# Mutating a nanobody against a bS18 alanine N-acetyltransferase

The target is the [ribosomal protein bS18]-alanine N-acetyltransferase from Rhodobacterales, and the binder is a nanobody of 117 residues. Every structure and effect on binding here is a prediction model's guess, presumably sensible but never measured.

Target sequence: MRLSAEELAALSARAYIHMKPWNAPAFAGTLEQPASLLVSEPGGFVLGLVVLDEAEILALATDPSLQRQGVGRRLLEAFEAEASTRGAKTVFLEVAAANSPAQRFYSACGYTLTGRRKGYYRHADGTRDDALLMRRALT

Starting design: QWQLVESGGGLVQAGGSLRLSCTASGFTFSRANFGWYRQTAGNEREWVAFITSWGSTLYADSVKGRFTISRDNAKNTVYLQMNSLKPEDTAVYYCAAIALSEGSLSWGQGTPVTVSS

Backbone model:
Amino acid sequence: MRLSAEELAALSARAYIHMKPWNAPAFAGTLEQPASLLVSEPGGFVLGLVVLDEAEILALATDPSLQRQGVGRRLLEAFEAEASTRGAKTVFLEVAAANSPAQRFYSACGYTLTGRRKGYYRHADGTRDDALLMRRALT
Amino acid sequence: QWQLVESGGGLVQAGGSLRLSCTASGFTFSRANFGWYRQTAGNEREWVAFITSWGSTLYADSVKGRFTISRDNAKNTVYLQMNSLKPEDTAVYYCAAIALSEGSLSWGQGTPVTVSS
């Protein structure tokens, strides 16, 4: 089942608390890009880009009401499977250093820290945070 | 408050070259992915080229081997080098940014390119 750009934006707005959620035009514009890959179900999504042998996760969100039901892991695994079918050998992402829940989620899914960019993210209150680069090799 | 400004368009003879520029402000340039698109009158916008924040590039088949997209993070600028131009490349060219942390898509105002035979 594929969520519309409006449904993605609504879910993003409910799920994101450490960074600005994407609006519907941003989702729509990204989905027009041939490199985009969206995996979604009513309670969550993973959106990324697959370019040659690499994939980047741009956004992952699950409805807070569905926590601890494995939705995020299921969607991430489906994203990785489809990216692999398209030829990706590696998936990577950036996450704010202050976003401990996301870091723990990706670590539990086999991602490892490969880099850090100081002051890369800007929080809503104007403070800055580091970006952590995490990566997983696909088999 | 994202702003993209395209420049470098103009009139050129078939076989010639042009370099388009897209200068960005109001967001962290190095975190954004950029695309070039083009549009002729009465048609939908057509994707041309894409560059990721990590430097990977993709091209539409119609321009592969003739166009090169690049980025200069120090100048907050994305380029489209267009070589071996054909009359079919005549269009208004737009750049677009997909900024991961800002959650918005931004478009430039467009720069017209005319390739005469």

Residues are numbered sequentially along each chain, not by an antibody scheme. The starting design meets the target with all three binding loops. In CDR1, T28 and R31 rest on target Y120, and N33 touches target L49. In CDR2, F50 lies against target Q33 and L49, while T52, S56 and L58 gather around target V51. Binder W54 hydrogen-bonds to target E54 and also contacts target E56 and F92.

In CDR3, I98 meets target T30, L100 meets target L58, S101 meets target Y121, and L105 lies on the target helix at A26 and G29. Framework residue W47 sits against target Q33 and P34. Each design below mutates the template, meaning the best binder so far, and is compared with it.

Design 1. The mutations are R to Y at position 31 and G to F at position 103, and predicted binding resembles that of the template. The CDR1 tyrosine keeps the contact with target Y120 and adds target R117, while the CDR3 phenylalanine finds no lasting partner. Elsewhere, binder N33 gains a hydrogen bond to target E56, and binder I98 leaves target T30. Gains and losses may cancel, and neither mutation is kept.

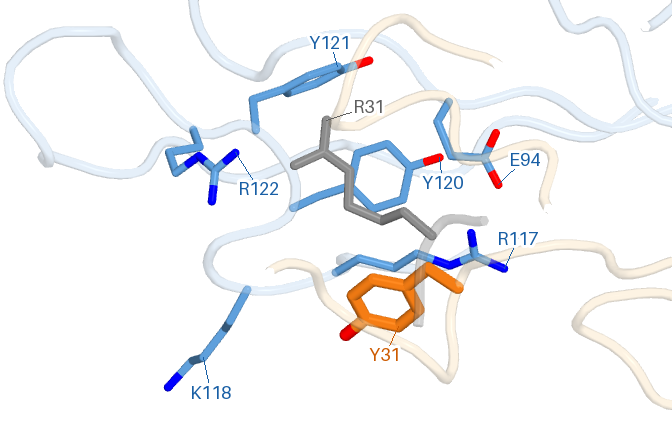
R to Y at position 31 near target R117 and Y120, with the old side chain gray, the new one orange and target residues blue. Here and below, any dashes link polar atoms that lie close in one sampled model; the text goes by what most predictions agree on, which may be fewer bonds.

Design 2. With N to G at position 33 and W to L at position 54, the nanobody is predicted to be a far weaker binder than the template. It cannot be placed reliably, so there are no new contacts to read. Glycine removes the side chain that touched target L49, and leucine cannot make tryptophan's hydrogen bond to target E54. Either loss could matter, and the template stands.

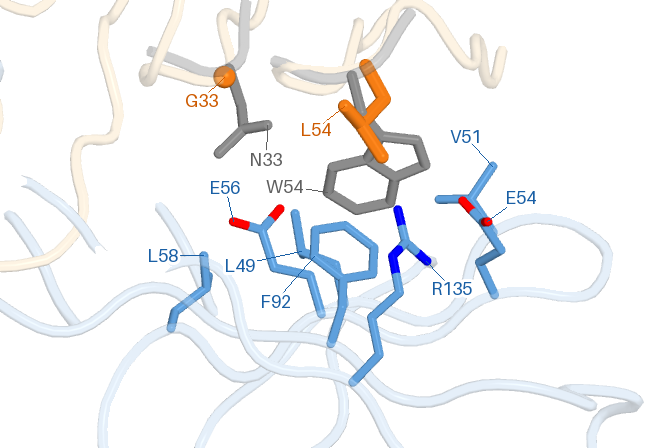
W to L at position 54 and N to G at position 33, with target L49, E54, E56 and F92.

Design 3. Changing F to H at position 50 and I to L at position 98 is expected to impair binding. The histidine keeps target Q33 and L49 as neighbors and adds a hydrogen bond to the glutamine, while the leucine reaches target W22 as well as T30. However, binder N33 loses target L49, and binder T52 and L58 lose target V51, with the latter moving to target A35. Loosening this hydrophobic patch may cost more than a hydrogen bond repays. Both mutations are dropped.

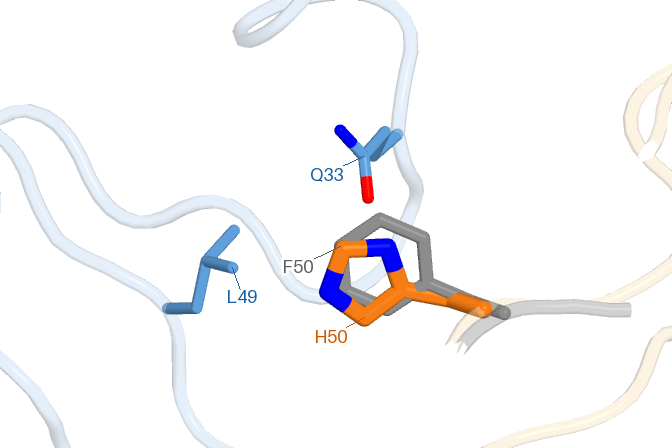
F to H at position 50, beside target Q33 and L49.

Design 4. For W to R at position 54 with A to E at position 99, the computed effect on binding is unfavorable. In the template, the tryptophan contacts target E54, E56 and F92, and the CDR3 alanine has no steady partner. The variant's position on the target is too uncertain to explain the result, although a new glutamate may be unwelcome near an acidic surface. The template is unchanged.

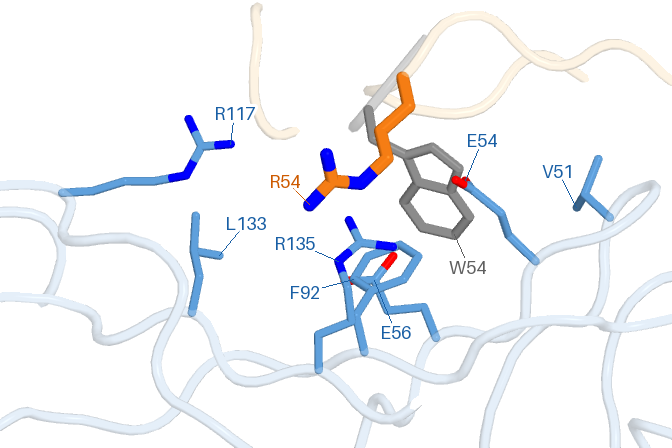
W to R at position 54, with target E54, E56 and F92.

Design 5. The modelled verdict on N to T at position 33 and F to W at position 50 is sharply reduced binding. Both original residues touch target L49, so a branched threonine and a larger ring might crowd the same spot. Without a trustworthy model of the complex, that remains conjecture. Neither mutation goes forward.

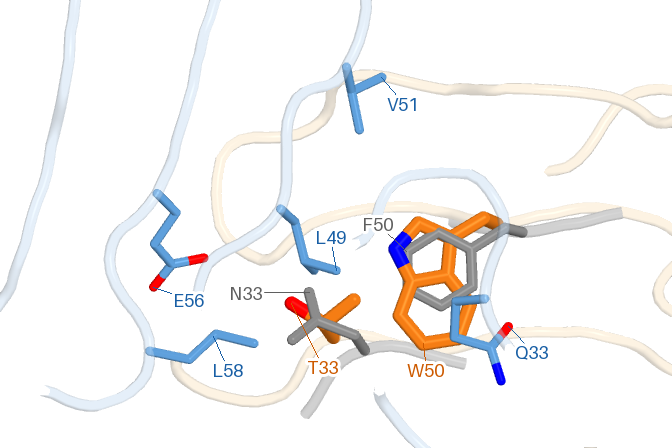
F to W at position 50 and N to T at position 33, around target Q33, L49 and V51.

Design 6. With I to H at position 98 and A to W at position 99, predicted binding trails that of the template. These CDR3 mutations replace the aliphatic residue on target T30 with a polar ring and add bulk where no steady contact existed. The loop may accommodate them poorly, but no dependable bound arrangement emerges to show how. The template stays.

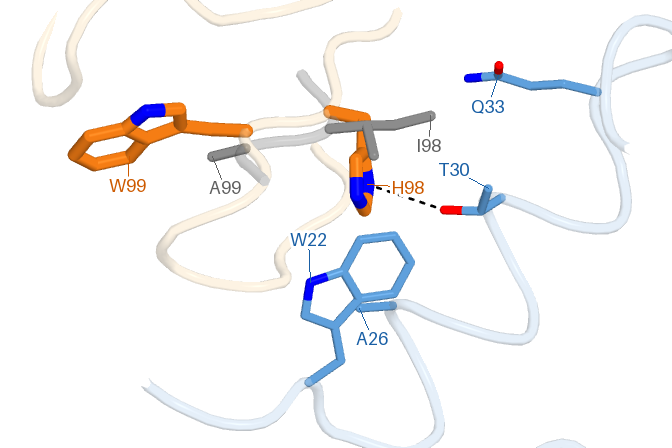
I to H at position 98 and A to W at position 99, near target W22, A26 and T30.

Design 7. The variant with L to K at position 100 and G to A at position 103 is predicted to be a stronger binder than the template. Lysine preserves leucine's contact with target L58, reaches target E94 and hydrogen-bonds to the backbone of target I57. A hydrocarbon stem with a positive tip plausibly suits this mixed hydrophobic and acidic site. Alanine settles against target K20 and W22, where glycine only grazed the surface. Binder N33 also gains a hydrogen bond to target E56, while binder L58 leaves target V51. Either mutation could contribute, and both enter the template.

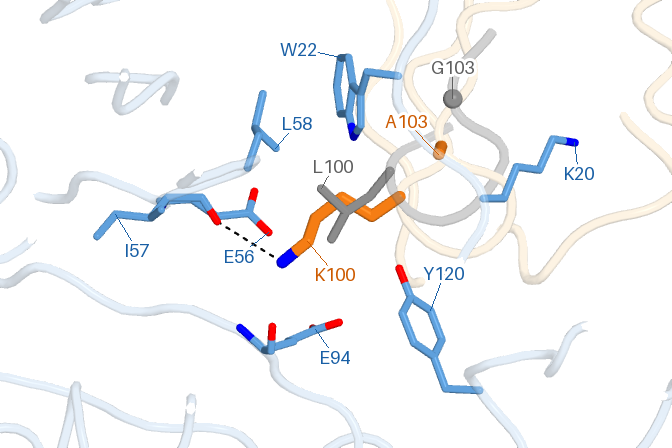
L to K at position 100 and G to A at position 103, with target K20, W22, I57, L58 and E94.

Design 8. Changing S to E at position 53 and E to K at position 102 is expected to impair binding severely. The CDR2 serine only skimmed target E56. Its replacement forms a salt bridge with target R117 but also sits close to target E56 and E94, whose repulsion may outweigh it. In CDR3, the backbone hydrogen bond from position 102 to target K20 fades to a glancing contact between two lysines. Both mutations are discarded.

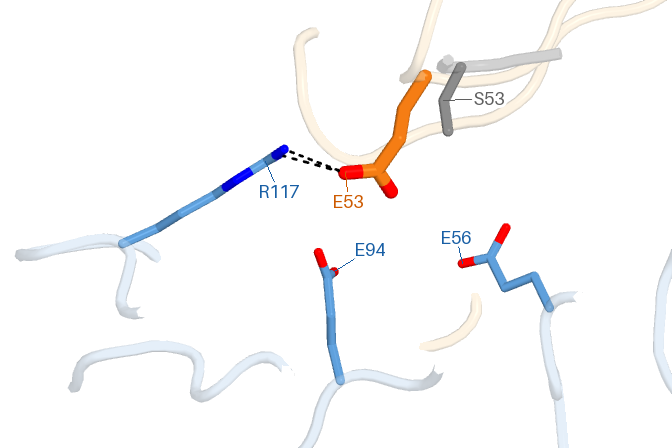
S to E at position 53, among target E56, E94 and R117.

Design 9. For W to N at position 54 with K to I at position 100, the computed effect on binding is strongly unfavorable. Asparagine retains the hydrogen bond to target E54 but loses the ring's packing against target E54, E56 and F92. Isoleucine still touches target L58 but gives up target I57 and E94. Each seems to do only part of its predecessor's job, and a new contact between binder I98 and target W22 does not compensate. The template holds.

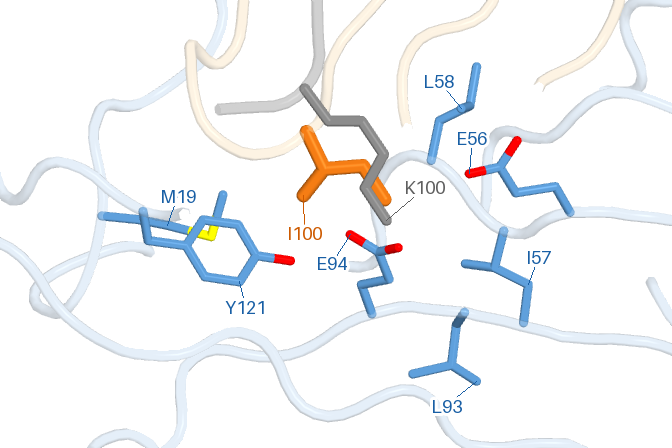
K to I at position 100, with target I57, L58 and E94.

Design 10. The modelled verdict on E to K at position 102 and S to P at position 104 is greatly reduced binding. Position 102 again loses its backbone hydrogen bond to target K20, and now merely brushes target R122 and H123. Proline, like serine, makes little contact, and binder A103 comes away from target K20 and W22. The charge reversal or proline's constrained backbone may reshape the loop. Neither is retained.

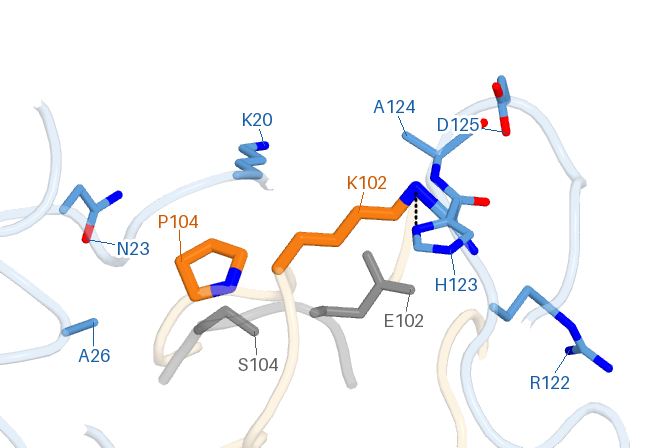
E to K at position 102 and S to P at position 104, near target K20, A26, R122 and H123.

Design 11. With N to F at position 33 and W to R at position 54, predicted binding is much like the template's. Phenylalanine lies against target L49 and E56 but lacks asparagine's hydrogen bond. Arginine gives up target E54, forms a salt bridge with target E56 and still reaches target F92. Its long side chain and flat charged end may stand in for tryptophan, which suggests that arginine alone need not explain design 4. The template remains as it is.

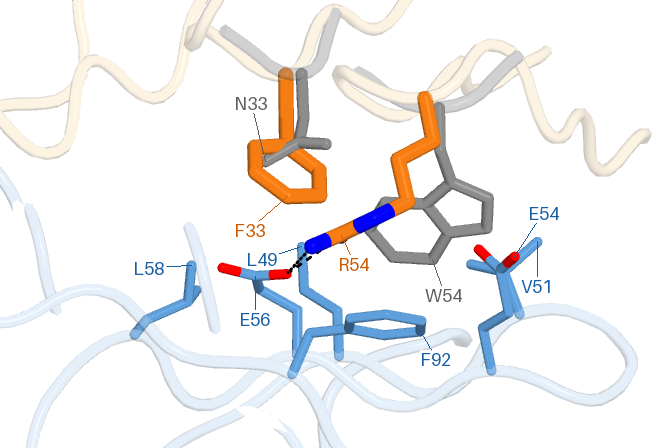
W to R at position 54 and N to F at position 33, with target L49, E54, E56 and F92.

Design 12. The variant with N to Y at position 33 and L to F at position 105 is predicted to bind more strongly than the template. Tyrosine offers target L49 a ring while preserving the hydrogen bond to target E56. Phenylalanine covers more of the target helix, adding T30 to A26 and G29. Binder L58 also gains target V51 and L52, and binder I98 gains target L49. Broader packing probably helps, though the two mutations cannot be credited separately. Both join the template.

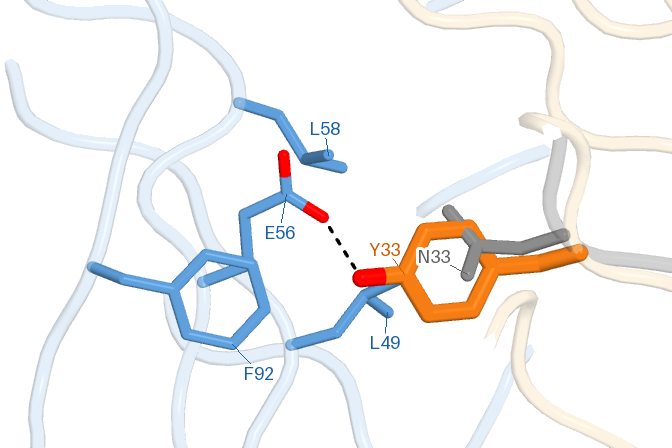
N to Y at position 33, beside target L49 and E56.

Design 13. Changing W to R at position 54 and S to A at position 101 is expected to make little difference to binding. Arginine again keeps target F92 and this time forms a salt bridge with target E54, perhaps offset by the nearby positive charge of target R135. Alanine loses serine's contact with target Y120, and binder L58 loses target L52. The pair is not adopted.

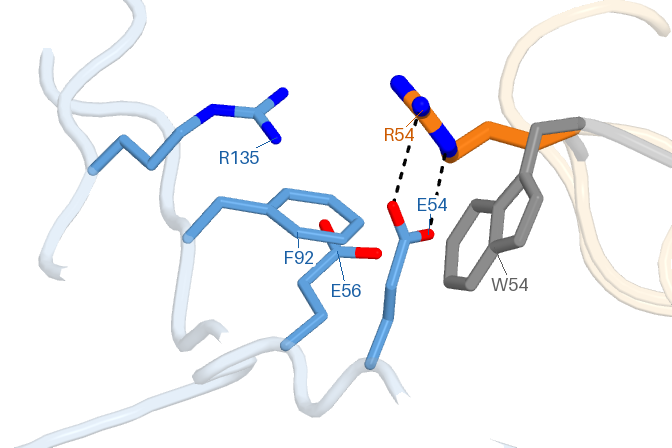
W to R at position 54, among target E54, F92 and R135.

Design 14. For Y to Q at position 33 with F to Y at position 105, the computed effect on binding is unfavorable. Glutamine keeps both the contact with target L49 and the hydrogen bond to target E56, but the new tyrosine loses target T30. Binder L58 leaves target V51 and L52, and framework W107 leaves target E32, although binder S56 picks up target V51. The missing ring at position 33 or the added hydroxyl at 105 may loosen the overall fit. The template is kept.

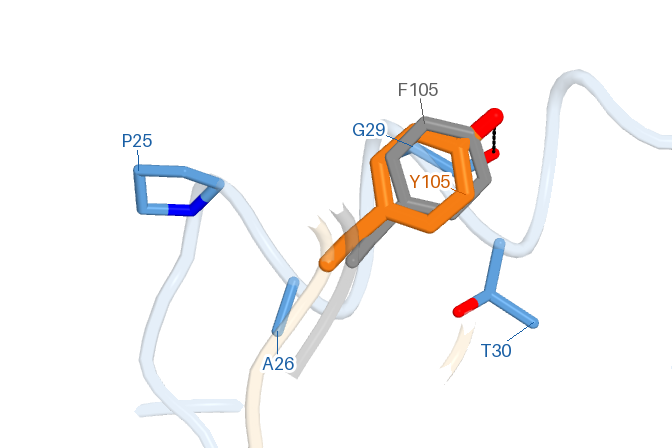
F to Y at position 105, by target A26, G29 and T30.

Design 15. The modelled verdict on T to A at position 57 and S to L at position 104 is essentially unchanged binding. The CDR2 threonine only grazed target L52, and alanine has no stable partner. Leucine skims target K20 and A26, much as serine skimmed the latter, while binder K100 gains contact with target E56. Both mutated positions appear peripheral, and neither change is carried forward.

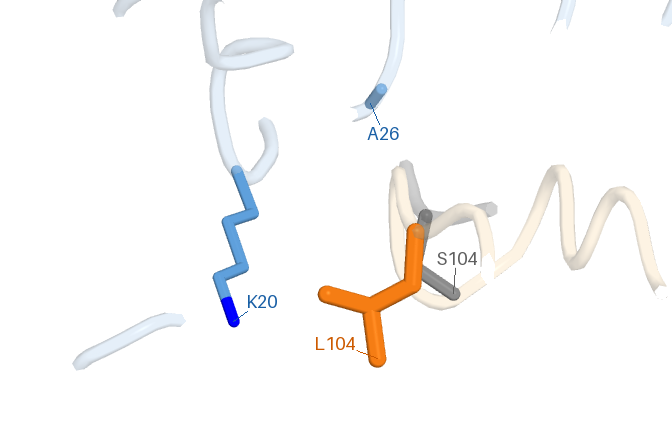
S to L at position 104, near target K20 and A26.

The best overall is design 12, which carries N to Y at position 33, L to K at position 100, G to A at position 103 and L to F at position 105. Its predicted binding is far better than that of the starting design, with moderate confidence in the modelled interface.

Final design: QWQLVESGGGLVQAGGSLRLSCTASGFTFSRAYFGWYRQTAGNEREWVAFITSWGSTLYADSVKGRFTISRDNAKNTVYLQMNSLKPEDTAVYYCAAIAKSEASFSWGQGTPVTVSS

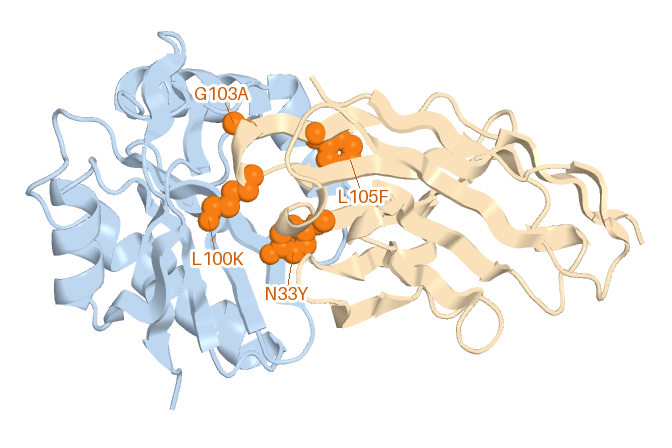
The whole final complex, with the target pale blue, the binder pale orange and side chains that differ from the start as orange spheres.

The predictions favor a binder that covers the target's hydrophobic strand residues while offering hydrogen-bond donors or positive charge to the glutamates among them. Binder Y33 does this at target L49 and E56, and binder K100 touches target L58 and, in the final model, forms a salt bridge with target E56. Position 54 appears to need a side chain large enough to reach target F92, either tryptophan or, in some combinations, arginine. Binder F50, T52, L58 and I98 complete the packing around target L49 and V51, while framework Y37, R45, W47 and W107 engage target E32 to P34. In CDR3, the favored arrangement has a small alanine at 103 against target K20 and W22, and a nonpolar ring at 105 on the helix.

Because the mutations come in pairs, the cautions are inferences. The predictions argue against glycine or threonine at binder position 33, shorter side chains at 54, replacing F50 or I98, bulk or negative charge at 99, and an acid at 53 beside the target's glutamates. They also disfavor lysine at 102 and possibly proline at 104, which may draw CDR3 away from target K20.